The target was an Ig-like domain-containing protein from Cyprinidae.

Target sequence: MNRFICVFAVFINKVCLQVTVEGVIGGSVVLPCSSTEHHVKLHDTDVHWRHNGSNIVFDIIKGEDSLVLQDSEYKNRAESFPPEYLRRNFSIKLNNLQHIHAGKYICHITPSYEQKTVLLIINGV

Starting antibody Fv, with heavy (HC) and light (LC) chains each numbered sequentially: VH: EVQLLESGGDLIQPGGSLRLSCAASGVLSEEYGLSWVRQAPGKGLEWVSIILFSDITYYADSVKGRFTISRDNSKNTLYLQMHSLRAEDTAVYYCARDKGRQGGDVWGKGTTVTVSS VL: DIVMTQSPSFLSASVGDRVTITCRASQGISKYLAWYQQKPGKAPKLLIQAASTLQSGVPSRFSGSGSGTEFTLTISSLQPEDFATYYCQQNYSFPLTFGQGTKVEIK

The two are predicted to dock like this:
């Protein structure tokens, strides 16, 4: 179950600063990331998903998935939605959640200098 | 309060190497990048490089392949490793905290690099 | 690379004058333009973010406007401390780029 909660509602530019997503142990969530810069071509676009700073979750390089540097924790756990790339939607799905997957995820979209932050809260017994 | 202090500027011959340091006080959050901006004598500002919190880096075309930006989180310090220095690299080098599309809101005082024979 | 062009390069004005500096981008950058003030021997100081948002502690005589490719910095009544060089910077996409600067001098 994915819920999008805007934690900081600083609407000087009507932009949410952080999104919160809730998941459960053993479940799956989608971490949202979309570009607002529709004029940048997909083949010129890099996307870097990171967890708690520099842990590598998923890379998209020049519009193509690249898992060469992926942290072993996310191997076979993170999936992309390549058909959505044409809409500049770079969201990823995390499967089989455990407590260690909680925390801050950052999606860097370049060269457009965009950054989306997602807080993942994992509820469990 | 975040403060930035550059060091390592020197007089060096063309072709030489030099490493600049930028010591940061305070905690740098994941919404910030750290950048180098330089200014040649009597000239305007030139953006050089940035390192994002997640260690992703970008460079101006004029320095690609010669300069490497990095940081050491244990020392809260940003570095600019410069190789193959040229006369046109002569400048005051500033480090700055970059708040994304909000701009550079904290700047150091600069350190001077002079490249001449 | 997005080229930023400022005009004028030099501006001579008297205390109390209204000063307008323009900045043109070679392609659309939305509102993602910052203005900086720099005095001799000092680091740049951020004045305005996102084309029009004044930084805390910046006097209200400074204002910014524009979007897309055309931007202005206005000083409504120039003060002695405003003699400086002013730079625009696009922070829309990498590589980030500055305008060449506008030096404001006392007449």
């Amino acid at each position: 179950m994915n819920r999008f909660i805007c934690v900081f509602a600083v609407f000087i530019n009507k932009v949410c600063l952080q999104v919160t997503v809730e998941g459960v142990i053993g479940g799956s969530v989608v971490l949202p990331c979309s570009s607002t810069e529709h004029h940048v071509k997909l083949h010129d676009t890099d996307v870097h998903w990171r967890h708690n700073g520099s842990n590598i979750v998923f890379d998209i390089i020049k519009g193509e998935d690249s898992l060469v540097l992926q942290d072993s924790e996310y191997k076979n756990r993170a999936e992309s939605f390549p058909p959505e790339y044409l809409r500049r939607n770079f969201s990823i799905k995390l499967n089989n959640l455990q407590h260690i997957h909680a925390g801050k995820y950052i999606c860097h979209i370049t060269p457009s200098y965009e950054q989306k932050t997602v807080l993942l809260i994992i509820n469990g017994v | 309060e975040v403060q930035l202090l550059e060091s390592g500027g020197d007089l060096i011959q063309p072709g030489g190497s030099l490493r600049l340091s930028c010591a940061a006080s305070g905690v740098l959050s994941e919404e910030y990048g750290l950048s180098w901006v330089r200014q040649a004598p009597g000239k305007g500002l030139e953006w050089v490089s940035i390192i994002l919190f997640s260690d992703i880096t970008y460079y101006a075309d004029s320095v690609k392949g010669r300069f490497t930006i990095s940081r050491d989180n244990s020392k809260n310090t940003l570095y600019l490793q410069m190789h193959s220095l040229r006369a046109e690299d002569t400048a005051v080098y500033y480090c700055a905290r970059d708040k994304g599309r909000q701009g550079g809101d904290v700047w150091g005082k600069g350190t001077t690099v002079t490249v001449s024979s | 690379d997005i080229v930023m062009t400022q005009s004028p390069s030099f501006l001579s004005a008297s205390v109390g004058d209204r000063v307008t500096i323009t900045c043109r981008a070679s392609q659309g950058i939305s509102k993602y333009l910052a203005w900086y003030q720099q005095k001799p021997g000092k680091a740049p100081k951020l004045l305005i973010q996102a084309a029009s948002t004044l930084q805390s502690g910046v006097p209200s005589r400074f204002s910014g406007s524009g979007s897309g490719t055309e931007f202005t910095l206005t000083i409504s009544s120039l003060q002695p401390e405003d003699f400086a060089t002013y730079y625009c910077q696009q922070n829309y996409s990498f590589p980030l780029t500055f305008g060449q600067g506008t030096k404001v001098e006392i007449k």

All structures and changes in binding described here came from computation, not measurement.

The first variant combined HC S54L with LC S93H/F94W. HC S54 had touched target R50 and hydrogen-bonded to H108. In CDR-L3, S93 had contacted target S112, while F94 lay against P111 and Y113. Upon these swaps, the complex was predicted to form far less readily. No reliable pose emerged, so the cause could not be traced, and the starting design remained the parent.

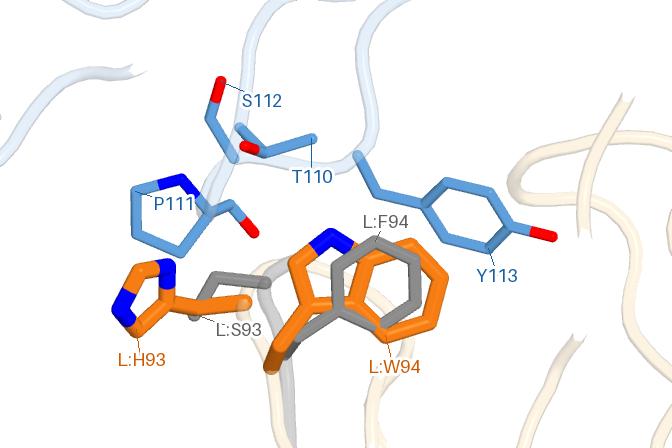
LC S93H/F94W, laid onto the parent's pose near target T110 to Y113, with old side chains gray, new ones orange and target residues blue. In every panel, a dashed line is a polar contact in that particular model; a bond that most other predictions lack is treated as absent in the text.

HC G33D/K99R changed CDR-H1 and CDR-H3 residues that had no steady target contact. Per the model, binding moved upward, and this variant became the parent. D33 packed against target Y113 and hydrogen-bonded to it, while HC D98 lost its own bond to that tyrosine. R99 made no steady contact. A carboxylate suits a tyrosine hydroxyl, making D33 the likelier contributor, though neither swap was tested alone.

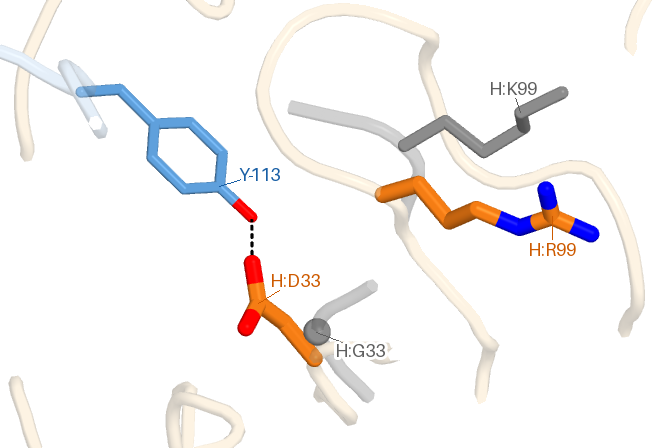
HC G33D/K99R, with target Y113.

Next came HC E31W/D55Y with LC S93G. E31 had formed a salt bridge with target K104, whereas D55 had only grazed target S54, and S93 the P111 to Y113 loop. This variant was predicted to bind much worse. W31 traded the salt bridge for packing on target K104 and Q115, Y55 rested on target S54, and LC Y92 lost contact with H39. The bulky rings or the more flexible glycine may have disturbed the fit.

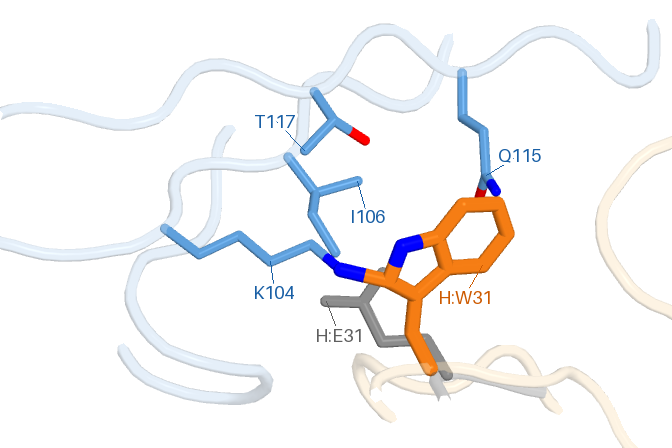
HC E31W, with target K104, I106 and Q115.

HC I56V shortened a CDR-H2 side chain that had packed on target H48 and H108. Carrying it, the binder formed a weaker predicted interaction than the parent did. V56 kept H48 but lost H108, suggesting that isoleucine's extra carbon was needed to span these strand histidines.

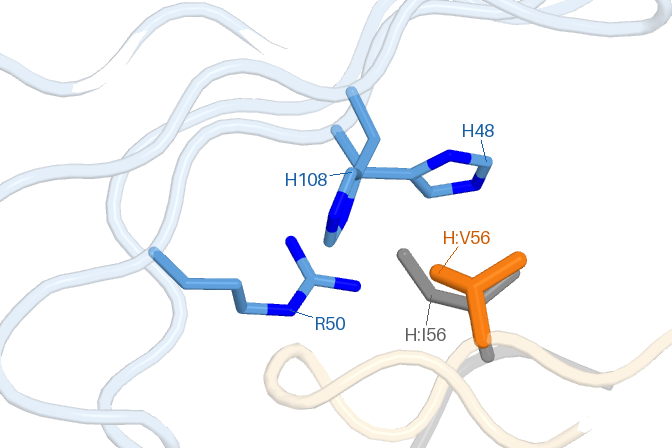
HC I56V, with target H48, R50 and H108.

HC L52W/S54T was then paired with LC S93M. L52 had packed on target H108, HC S54 had contacted R50 and H108, and S93 had only brushed the target. With these swaps, the modelled complex formed more readily, giving a new parent. W52 covered target H108, T110 and Y113. T54 preserved the hydrogen bond to H108 and added packing on G53, I106 and H108, while M93 reached H39, V40, P111 and S112. Fuller surface coverage probably helped, though the credit could not be divided.

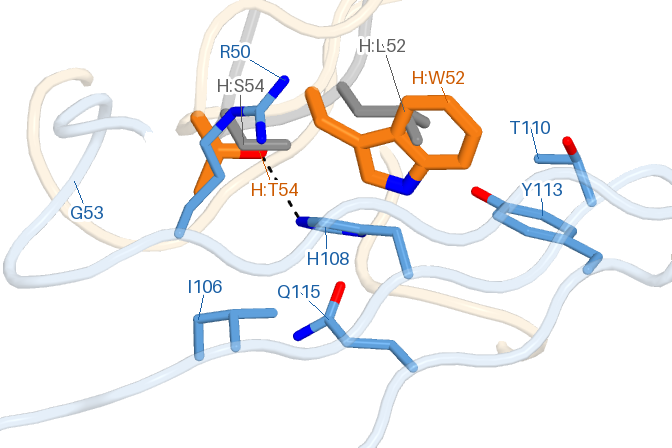
HC L52W/S54T, with target R50, G53, I106, H108, T110 and Y113.

HC W52Y/G100P/Q102Y altered the new tryptophan on target H108, T110 and Y113, a glycine whose backbone bonded to Y113, and a glutamine at the edge of K14. Predicted binding shifted downward, so the parent stayed. Y52 no longer reached T110, P100 packed on Y113 and Q115 without the backbone bond, and Y102 merely skimmed A9. The smaller ring or a stiffened CDR-H3 could have been responsible.

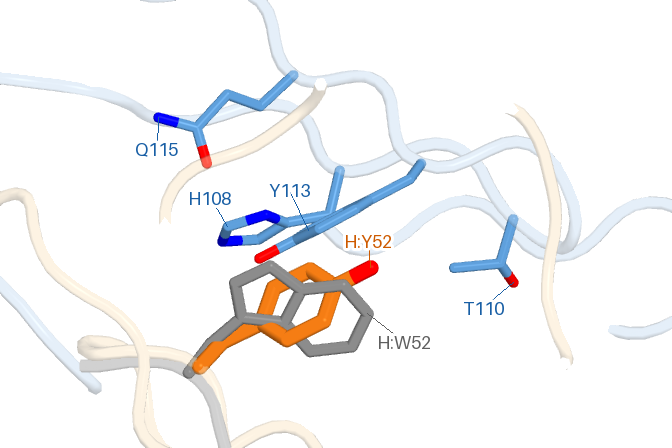
HC W52Y, with target H108, T110 and Y113.

HC F53L/Y58L replaced CDR-H2 aromatics that had rested on target I106 and T110, respectively. The prediction was that this variant bound about as well as the parent, which was kept. L53 had no steady contact and L58 hardly reached T110, so neither ring appeared essential.

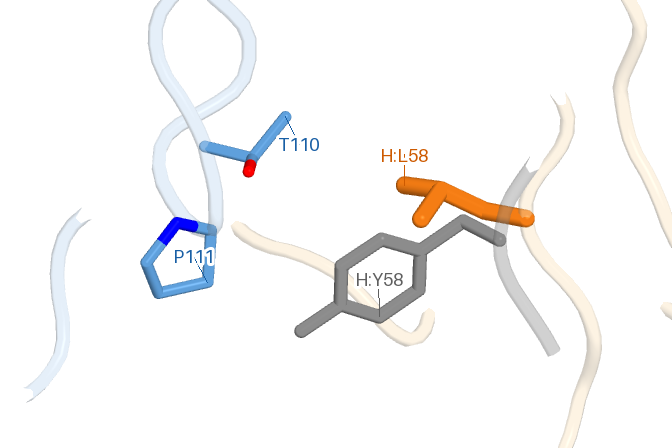
HC Y58L, with target T110 and P111.

HC D98E lengthened a CDR-H3 acid that now only grazed target Y113. With this swap, the computed interaction roughly matched the parent's, and it was not adopted. E98 remained just as peripheral, which probably explained the indifference.

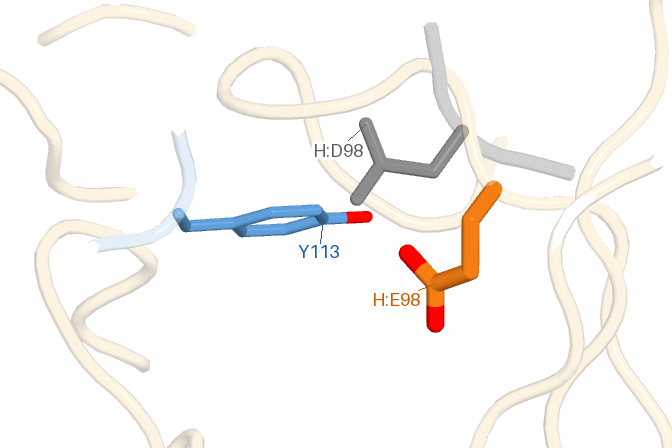
HC D98E, with target Y113.

HC D55S with LC Q49F changed a residue lying against target S54 and a framework residue just brushing K14. Upon these swaps, the complex was expected to form about as readily, leaving the parent in place. F49 gained packing on target I12, but S55 loosened its contact, and HC G100 and R101 lost interactions with Y113. Gains and losses may have cancelled.

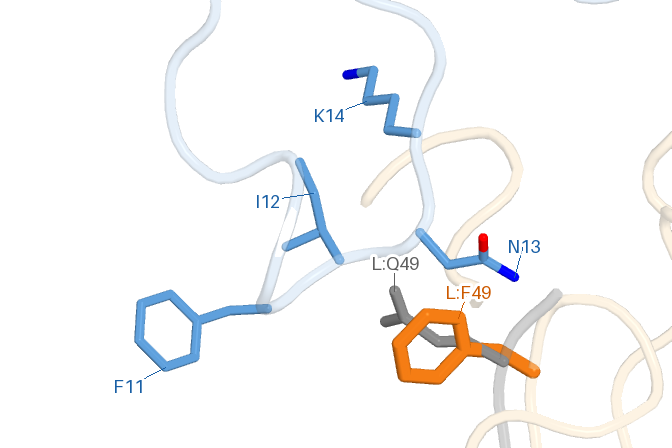
LC Q49F, with target F11 to K14.

Another variant joined HC F53W/Q102W to LC T53N. F53 had packed on target I106, while Q102 and T53 had lightly touched K14 and N13, respectively. In the model, binding declined. W53 contacted target G53 and I106, W102 lay on I12 and K14, and N53 skimmed F11 and I12, but LC N91 lost Y113. Added bulk at the margins may have shifted the antibody on that tyrosine.

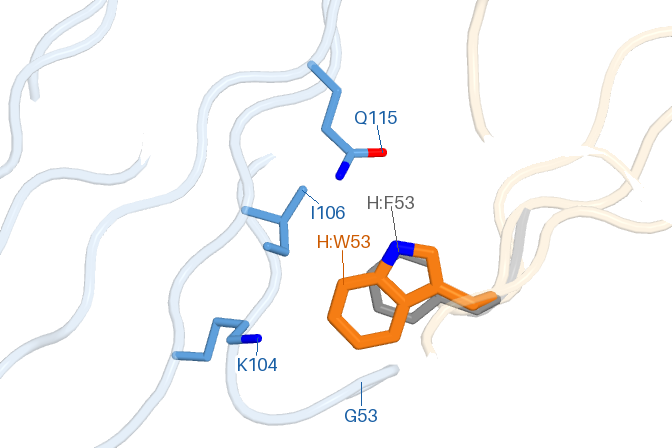
HC F53W, with target G53, K104, I106 and Q115.

HC F53W/I56Q came with LC S56D. F53 had touched target I106, I56 had spanned H48, R50 and H108, and S56 had no steady partner. This variant bound far worse in the prediction. W53 spread over target N52, G53 and I106, and LC D56 stayed unengaged. Q56 hydrogen-bonded to R50 but, like valine earlier, lost H108. That loss was a plausible contributor, although the other swaps clouded the picture.

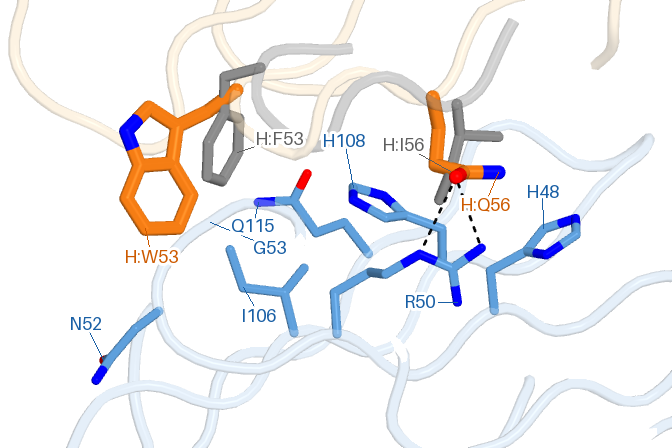
HC F53W/I56Q, with target H48, R50, N52, G53, I106 and H108.

LC F94W was then tested alone. F94 had nestled against target T110, P111 and Y113, with a backbone hydrogen bond to P111. Carrying tryptophan there, the binder made a much weaker predicted interaction. The backbone bond survived, but W94 packed only on Y113. HC D33 and I50 lost their hold on Y113, as did HC Y58 on T110. The larger ring apparently disrupted a site shared by both chains, which might also have explained the first variant's result.

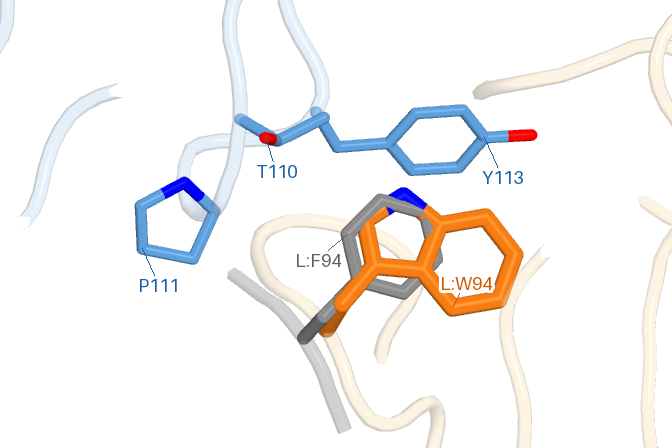
LC F94W, with target T110, P111 and Y113.

LC F94Y added just a hydroxyl to the same ring beside target T110, P111 and Y113. Upon this swap, the complex was computed to form far less readily, and no dependable pose was found. Together with the tryptophan result, this suggested a snug site with little room beyond phenylalanine.

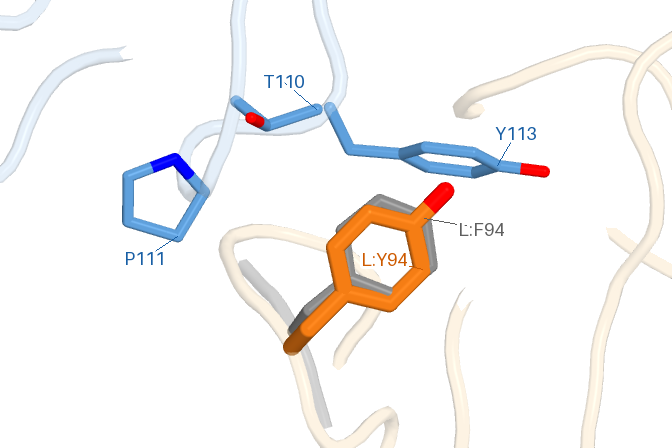
LC F94Y, with target T110, P111 and Y113.

LC Y92M replaced a CDR-L3 tyrosine that had packed on and hydrogen-bonded to target E37 and H39, with its backbone bonded to Y113. Per the model, binding rose, and the swap was kept. M92 retained the packing and backbone bond without the other hydrogen bonds, while HC E31 lost its salt bridge to K104 and HC F53 left I106. The contacts did not explain the gain, though flexible methionine may have fitted this loop more comfortably.

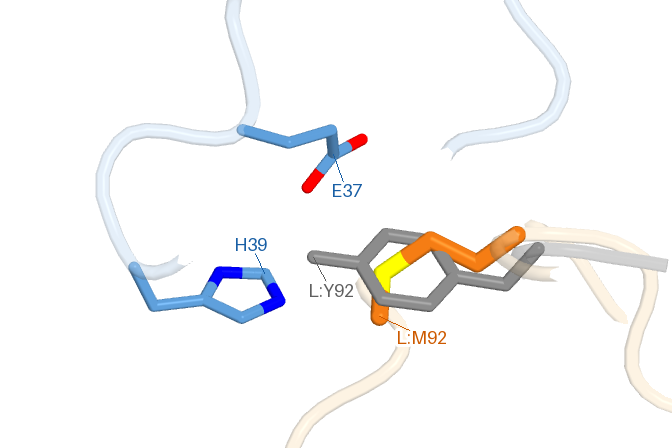
LC Y92M, with target E37 and H39.

That variant was the best overall, carrying HC G33D/L52W/S54T/K99R and LC Y92M/S93M. It had a confidently modelled interface and was predicted to bind far better than the starting design.

Final sequence: VH: EVQLLESGGDLIQPGGSLRLSCAASGVLSEEYDLSWVRQAPGKGLEWVSIIWFTDITYYADSVKGRFTISRDNSKNTLYLQMHSLRAEDTAVYYCARDRGRQGGDVWGKGTTVTVSS VL: DIVMTQSPSFLSASVGDRVTITCRASQGISKYLAWYQQKPGKAPKLLIQAASTLQSGVPSRFSGSGSGTEFTLTISSLQPEDFATYYCQQNMMFPLTFGQGTKVEIK

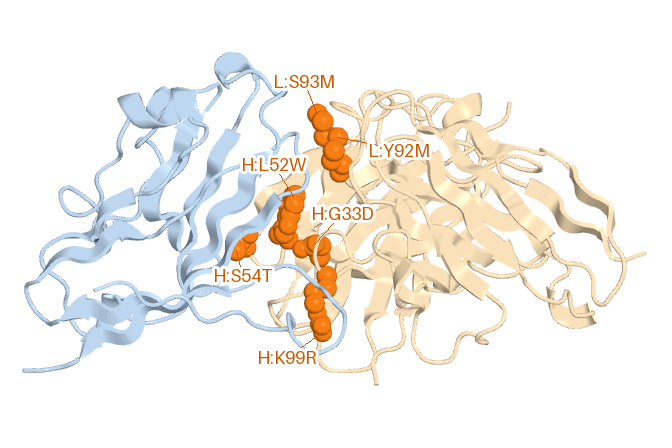
The whole final complex, with the target pale blue, the binder pale orange and side chains that differ from the start as orange spheres.

The predictions favored a binder that surrounded target Y113, with a hydrogen-bonding acid at HC 33, a broad tryptophan at HC 52 and, most clearly, phenylalanine at LC 94. On the strands around H48, R50 and H108, they favored isoleucine at HC 56 and a small hydroxyl-bearing residue such as threonine at HC 54. Methionines at LC 92 and 93 suited the loop from E37 to V40, and salt bridges from HC R101 to E37 and HC E30 to K104 remained in the final model. Residues that arrived together were supported only as a group. The predictions argued against enlarging LC F94, shortening HC I56 or, less certainly, making it polar, and they gave no reward to variants that added large aromatics around the rim.